The target is a DUF2524 family protein from Gracilibacillus, or possibly one domain of it. The site considered here is mostly helical, with charged and polar side chains set among hydrophobic ones.

Target sequence: MTTRESLEHLLAEGNQIIEQAEEQLQMSNRNHFHMNEDYTNAHLELEQLSEDIDRMMRSANHQQKEQLHRFQLVVREKLNDMILDEVDVTRFE

The binder is a nanobody of 124 residues, whose framework carries the recognition loops CDR1, CDR2 and CDR3.

Starting sequence: QVQLVESGGGMVQPGGSLRLSCAASGFIFSLYRMSWVRRAPGKGPEWVSTIKLRSGYTSYADSVKGRFTISRDNAKNTLYLQMNSLKPEDTALYYCTAVSVLYTGSGYTPEFYWGQGTQVTVSS

Folding the sequences together gives this model.
């Protein structure tokens, strides 16, 4: 069962993880910076956060699921950017 | 049932301008990284520009920097390319492309979509 305290903790911790990921994305964009440990750790923390959201969603009530879903969309957006920046994709070859 | 439909191509004199559009359907547009790729006669594909998801970070090939501007309207599911100061070497078939990552339970797999292209011809 998802409690108010566990949800508030997940959202607060999750926002910090999202901010760290955004910093790494901006550094990568600005400096053509090779991915380092900080970038990799931010990406891994986002993946863990995504799994934690999924897990909490399973025991959440309707109102809590709406909050988690909105949060999940933000997390997925950042994950997509980080993964696509990491993948050496030659779409036109 | 994914569709990318380009429009706005045509003939233009050197120094002229064109604005390309790409209407997208069949996917959640805001979750896709969008790009323009061009293919000149007798040549392979050349990446032109990319715009990231909702944030709108953009990047350009050196050959078009300062002349081309990529943008997107996520509410209208439309990607744009404003092309100014056109040169004969910009003559090409311009394609709209979309890519996102699908989580498959064991990893992430990129999915790509391409449009049919719109012809841009810059005659000197």
């Amino acid at each position: 069962m998802t409690t108010r305290e566990s949800l508030e903790h997940l959202l607060a911790e999750g926002n910090q993880i999202i901010e760290q990921a955004e910093e790494q994305l901006q550094m990568s964009n600005r400096n053509h910076f090779h991915m380092n440990e900080d970038y990799t750790n931010a990406h891994l923390e986002l993946e863990q956060l995504s799994e934690d959201i999924d897990r909490m969603m399973r025991s959440a009530n309707h109102q809590q699921k709406e909050q988690l879903h909105r949060f999940q969309l933000v997390v997925r957006e950042k994950l997509n950017d980080m993964i696509l920046d990491e993948v050496d994709v030659t779409r036109f070859e | 049932q994914v569709q990318l439909v380009e429009s706005g191509g045509g003939m233009v004199q050197p120094g002229g301008s064109l604005r390309l559009s790409c209407a997208a359907s069949g996917f959640i547009f805001s979750l896709y990284r969008m790009s323009w790729v061009r293919r000149a006669p007798g040549k392979g594909p050349e990446w032109v520009s990319t715009i990231k998801l909702r944030s709108g970070y953009t990047s350009y090939a050196d050959s078009v920097k300062g002349r081309f501007t990529i943008s997107r309207d996520n509410a209208k599911n439309t990607l744009y390319l404003q092309m100014n100061s056109l040169k004969p070497e910009d003559t090409a078939l311009y394609y709209c492309t979309a890519v996102s990552v699908l989580y498959t339970g064991s990893g992430y797999t990129p999915e790509f979509y391409w449009g049919q292209g719109t012809q841009v011809t810059v005659s000197s």

Every structure and binding outcome here comes from computed predictions, not measurement. Residues are numbered sequentially along each chain, without an antibody scheme. Each variant is built on and compared with the template, the best design so far. The first template is the starting nanobody, which has no reliably modelled position on the target.

R33Y/L53H/Y57L is predicted to weaken binding. The mutations remove a positive charge from CDR1, and in CDR2 replace a leucine with histidine and a tyrosine with leucine. Neither variant nor template docks convincingly, so contacts cannot explain the decline.

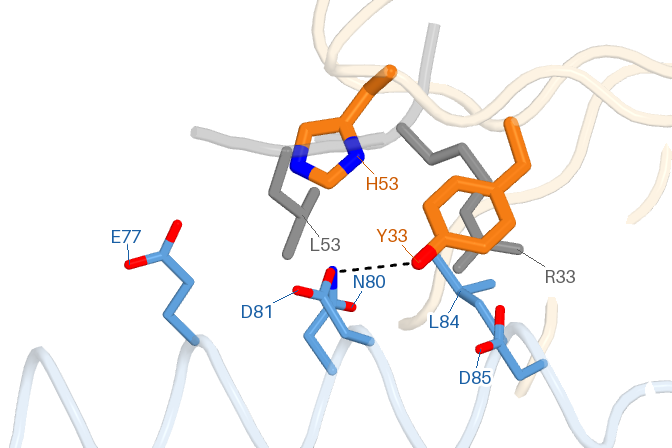
R33Y and L53H near target Glu77, Asp81 and Asp85, with old side chains gray, new ones orange and target residues blue. These views use one predicted model apiece and draw its polar contacts as dashes; the text follows the consensus of the predictions, so the two can differ.

Modelling L31V/R33S/F112L suggests poorer binding. Two side chains in CDR1 and one in CDR3 become smaller, and the binder's placement remains uncertain.

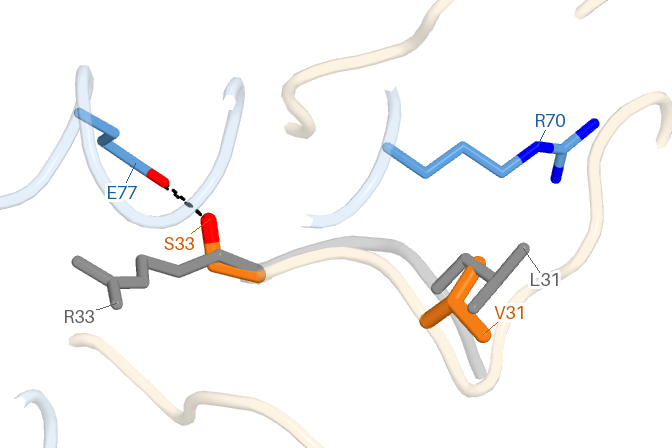
R33S and L31V near target Arg70 and Glu77, with the old binder laid onto the new pose.

K52N leaves the nanobody a weaker predicted binder. This lone CDR2 mutation trades a long cationic side chain for a short neutral amide. Lysine is thus preferred, although no dependable interface shows why.

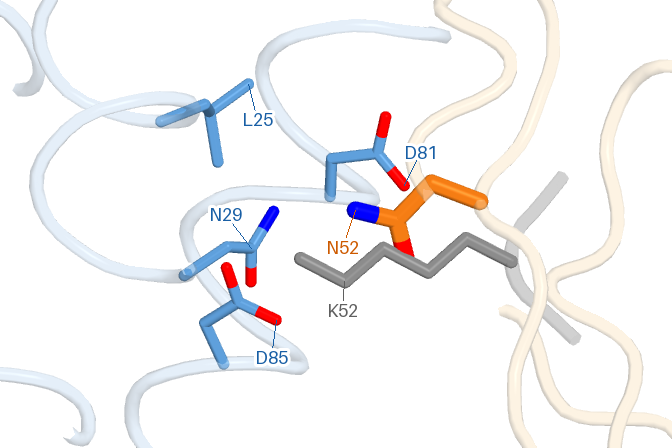
K52N beside target Leu25, Asn29, Asp81 and Asp85.

For K52H/Y57R/Y108F, the computed effect on binding is negative. A positive charge moves within CDR2 from position 52 to 57, and a CDR3 ring loses its hydroxyl. No clear binding mode results.

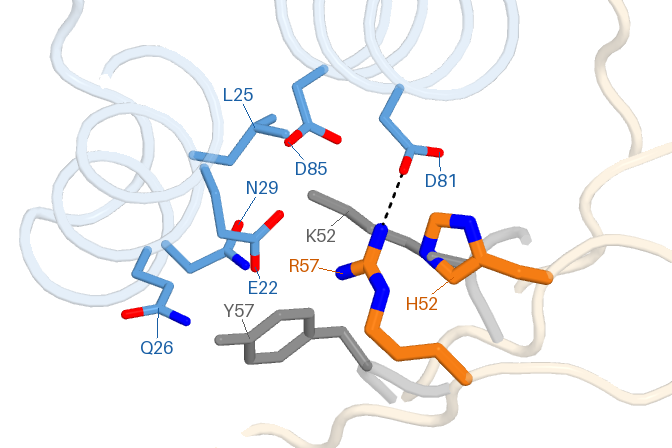
K52H and Y57R near target Glu22, Asn29, Asp81 and Asp85.

R54K/S55K/Y57A is expected to weaken binding. CDR2 becomes more positive and loses an aromatic ring, but the nanobody still fails to settle on the target.

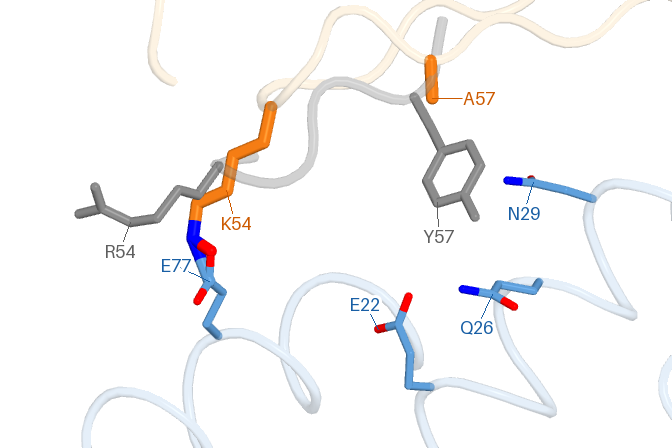
R54K and Y57A near target Glu22, Gln26, Asn29 and Glu77.

The prediction for R33F/S100T/Y108V points to poorer binding. An aromatic ring replaces the CDR1 arginine and two beta-branched residues enter CDR3, with no trustworthy contacts to interpret.

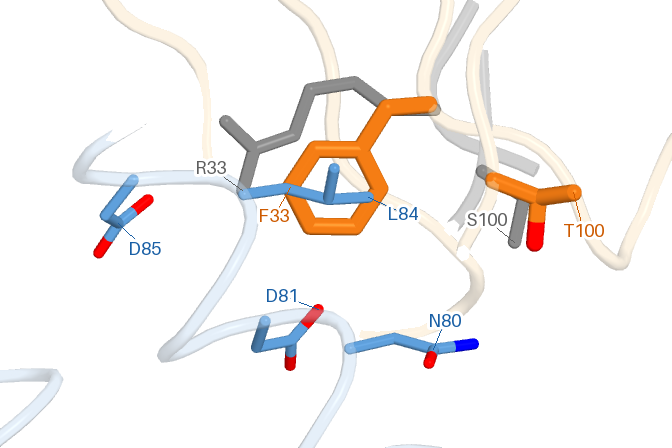
R33F and S100T near target Asn80, Asp81, Leu84 and Asp85.

K52Y/L53H/Y57S makes a weaker binder in the model. CDR2 gains rings at positions 52 and 53 while losing one at 57. Docking is again unresolved, and the starting sequence remains the template.

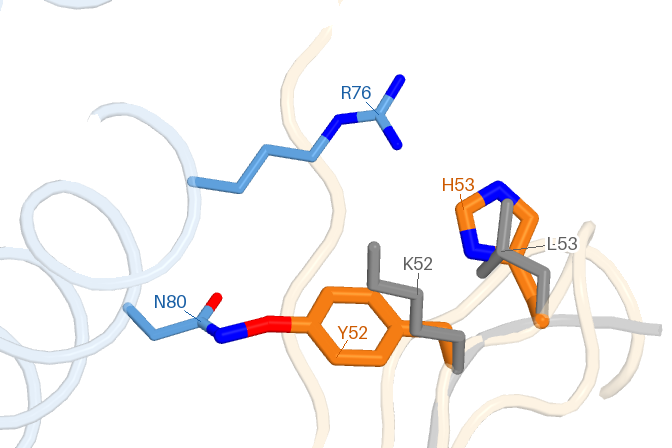
K52Y and L53H near target Arg76 and Asn80, with the old binder laid onto the new pose.

For R54F, the computed effect on binding is strongly positive. With Arg54 in CDR2 the binder has no defined position; with Phe54 it has one, and the ring rests against target Glu77 and Asn80. Arginine might seem the natural partner for a glutamate, but polar side chains also have carbon stems, and a flat, rigid ring plausibly covers these better. The gain belongs to this mutation alone, and the variant becomes the template.

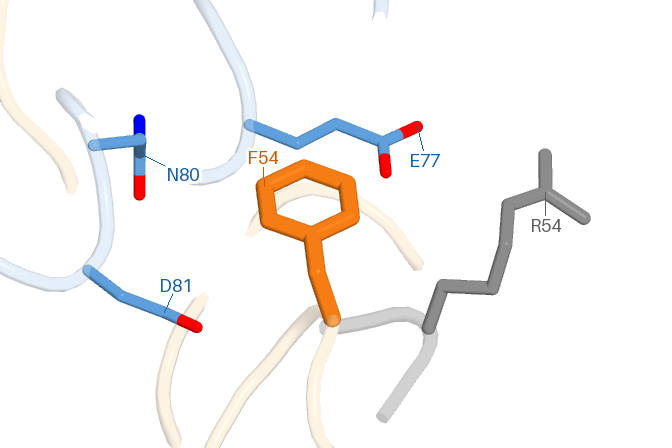
R54F beside target Glu77, Asn80 and Asp81.

V99I is predicted to weaken binding greatly. In CDR3, Val99 lies against target Leu84 and Arg91, whereas Ile99 keeps only Leu84. The binder shifts, so that its framework Val37 loses target Phe92 and its Trp47 loses target Phe33 and Phe92. The fit appears tight enough for a single added methylene to disturb packing elsewhere. Valine stays.

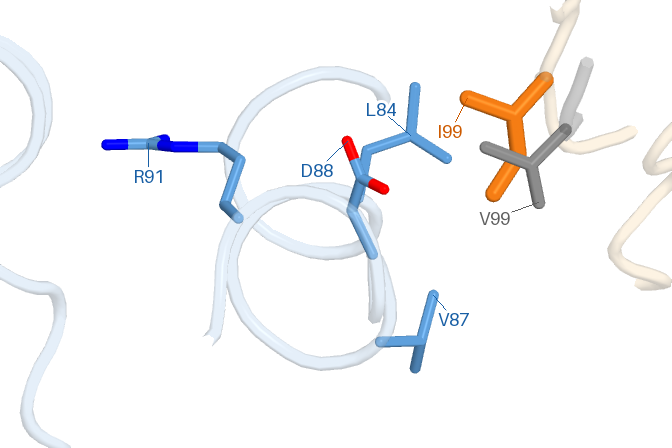
V99I among target Leu84, Val87, Asp88 and Arg91.

Modelling S100G/Y103W/F112E suggests better binding. All three mutations lie in CDR3. Tyr103 has no consistent partner, but the larger Trp103 reaches target Arg76 and Leu79. Gly100 only grazes target Leu84, as the serine does, and Glu112 keeps the phenylalanine's contact with target Arg91 while giving up Val87. Binder Tyr108 also gains a hydrogen bond to target Glu47. The added indole surface is a plausible contributor, though this variant cannot apportion credit. All three mutations enter the template.

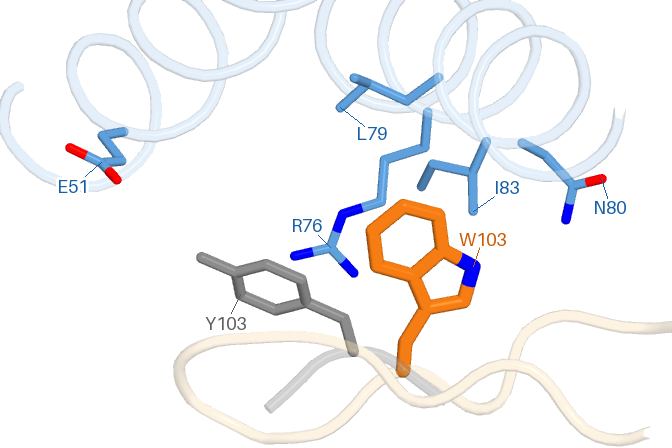
Y103W near target Arg76, Leu79, Asn80 and Ile83.

K52S/G100R/Y108Q leaves a far weaker predicted binder. In the template, CDR2 Lys52 hydrogen-bonds to target Asn29 and forms a salt bridge with Asp85, while CDR3 Tyr108 engages target Glu47 and Ile83. The variant replaces both and puts a bulky arginine at position 100, next to target Leu84. It no longer docks reliably, and any of the three mutations could be responsible.

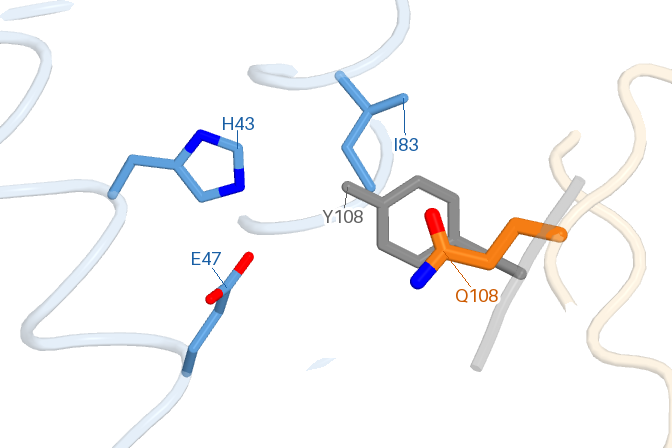
Y108Q near target His43, Glu47 and Ile83.

For K52E/S55T/S59Y, the computed outcome is strongly negative. The two CDR2 serines make no lasting contact in the template, whereas K52E places a negative charge where lysine pairs with target Asp85. Repulsion is a reasonable explanation for the loss of a defined binding mode, although the larger residues at 55 and 59 may contribute.

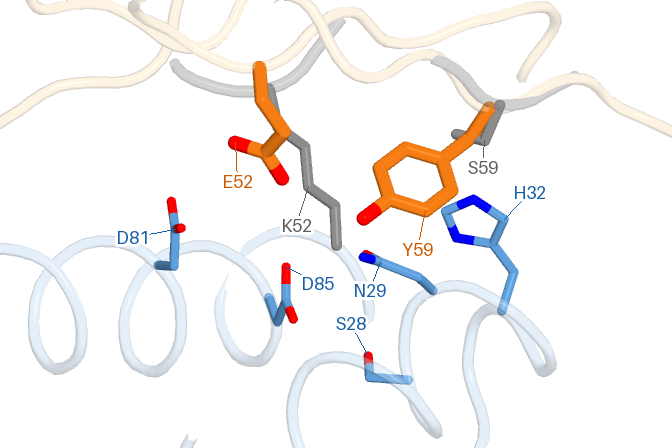
K52E and S59Y near target Asn29, His32 and Asp85, with the variant laid onto the template's pose.

L53T weakens predicted binding. Leu53 in CDR2 has no regular target partner, while Thr53 hydrogen-bonds to target Asp81 and the backbone of Glu77. Binder Ser55 gains a hydrogen bond to target Asn29, and binder Tyr108 loses its bond to target Glu47. The contacts alone do not explain the decline; perhaps the new bonds fail to repay the cost of stripping water from polar groups. Leucine is retained.

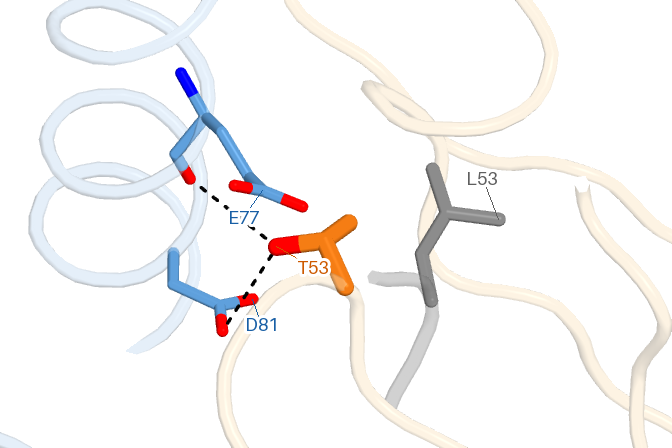
L53T beside target Glu77 and Asp81.

The prediction for Y57G/L102T/P110I indicates better binding. In CDR2, Tyr57 leans on target Asn29 and hydrogen-bonds to its backbone, whereas Gly57 scarcely reaches it. In CDR3, position 102 has no stable contact before or after, and Ile110 takes over the proline's contact with target Val87. Packing grows elsewhere: binder Arg33, Phe54 and Ser55 now meet target Asp85, Asp81 and Leu25, respectively. Against this, Arg33 loses its salt bridge to target Asp81 and Tyr108 its hydrogen bond to target Glu47. The loops may be settling more closely, though no single mutation can be credited. This variant becomes the template.

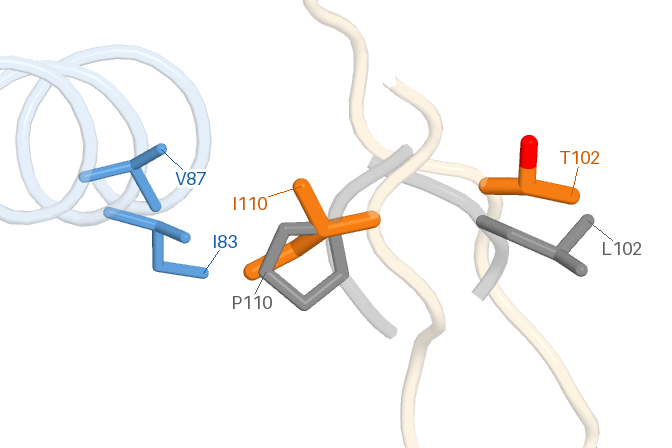
P110I and L102T near target Ile83 and Val87.

E112F makes a much weaker binder in the model. This CDR3 reversion preserves packing against target Arg91 but removes the salt bridge that Glu112 forms with it in the current template. Binder Arg33, Ser35 and Trp47 also lose packing with target Asp85, Phe92 and His32, respectively. New polar links, from binder Arg33 to target Asp81 and binder Trp103 to target Asn80, do not compensate. Tested in isolation here, the glutamate proves valuable, probably through its charge, and it stays.

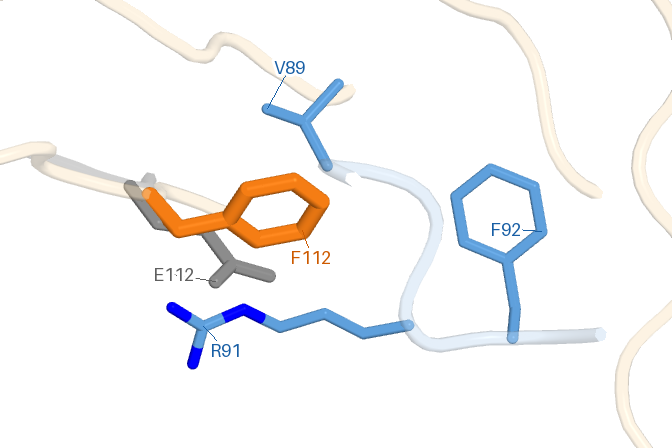
E112F near target Val89, Arg91 and Phe92, with the old binder laid onto the new pose.

For S35L, the computed effect on binding is sharply negative. Serine and leucine at this CDR1 position both touch target Phe92, and the losses appear in CDR2. The backbone of binder Phe54 loses its hydrogen bond to target Asp81, and binder Ser55 loses those to target Asn29 and Lys78, although Arg33 and Ser55 gain polar contacts with target Asp81. The larger leucine may act as a wedge that unsettles the neighbouring loop. The template keeps serine.

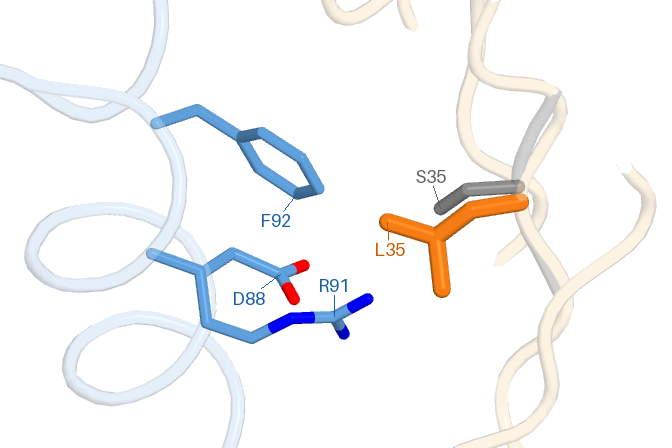
S35L beside target Asp88, Arg91 and Phe92.

T50F/F54K/S55Y is predicted to weaken binding severely. Within CDR2, Phe50 presses on target Asp88, which the threonine only brushes. Lys54, however, hardly meets target Glu77, where the phenylalanine covers Glu77, Asn80 and Asp81. Tyr55 rests on target Lys78 but lacks the serine's hydrogen-bond network. Binder Lys52 and Leu53 gain contacts, while binder Ser35 and Val37 part from target Phe92, and Trp47 from target His32. Losing the ring at 54 and crowding two small positions may each play a part, and the variant is dropped.

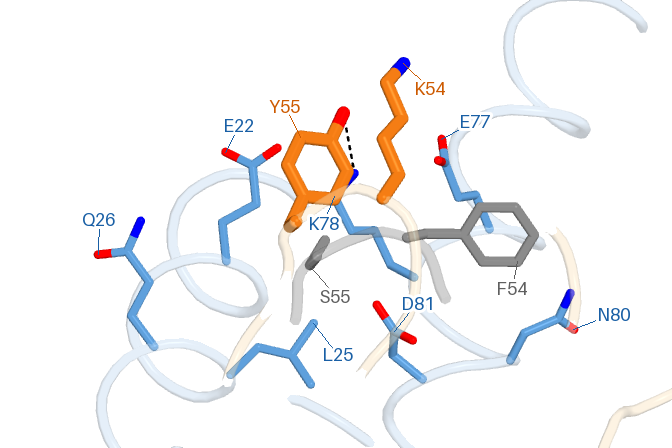
S55Y and F54K near target Glu22, Leu25, Glu77, Lys78 and Asp81.

The best design overall carries R54F/Y57G/S100G/L102T/Y103W/P110I/F112E. It has a confidently modelled interface and is predicted to bind far better than the starting nanobody.

Final sequence: QVQLVESGGGMVQPGGSLRLSCAASGFIFSLYRMSWVRRAPGKGPEWVSTIKLFSGGTSYADSVKGRFTISRDNAKNTLYLQMNSLKPEDTALYYCTAVGVTWTGSGYTIEEYWGQGTQVTVSS

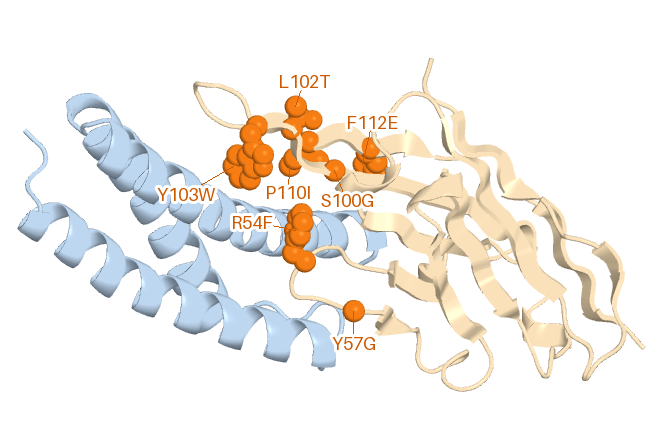
The final complex, with the target pale blue, the binder pale orange and side chains that differ from the start as orange spheres.

Against this target, the predictions favor phenylalanine at binder position 54, lying across target Glu77, Asn80 and Asp81. They also favor charges with specific partners: binder Glu112 with target Arg91, binder Lys52 with target Asp85, and binder Arg33 with target Asp85 and Asp88. CDR3 supplies a largely hydrophobic surface, in which Val99, Val101, Trp103, Tyr108 and Ile110 cover target Leu79, Ile83, Leu84 and Val87, though the tryptophan and isoleucine are tested only alongside other mutations. The binder's framework extends this packing, with Val37 and Trp47 on target Phe92 and Trp47 also on target His32 and Phe33.

Where the fit is close, the predictions favor modest side chains on the binder: serine at 35, valine at 99 and, on less direct evidence, a hydrogen-bonding serine at 55. They argue against enlarging these residues, placing a cation at 54, or removing the charges at 52 and 112. Nor do they reward hydrogen bonds for their own sake, since leucine at 53 fares better than a threonine that makes them.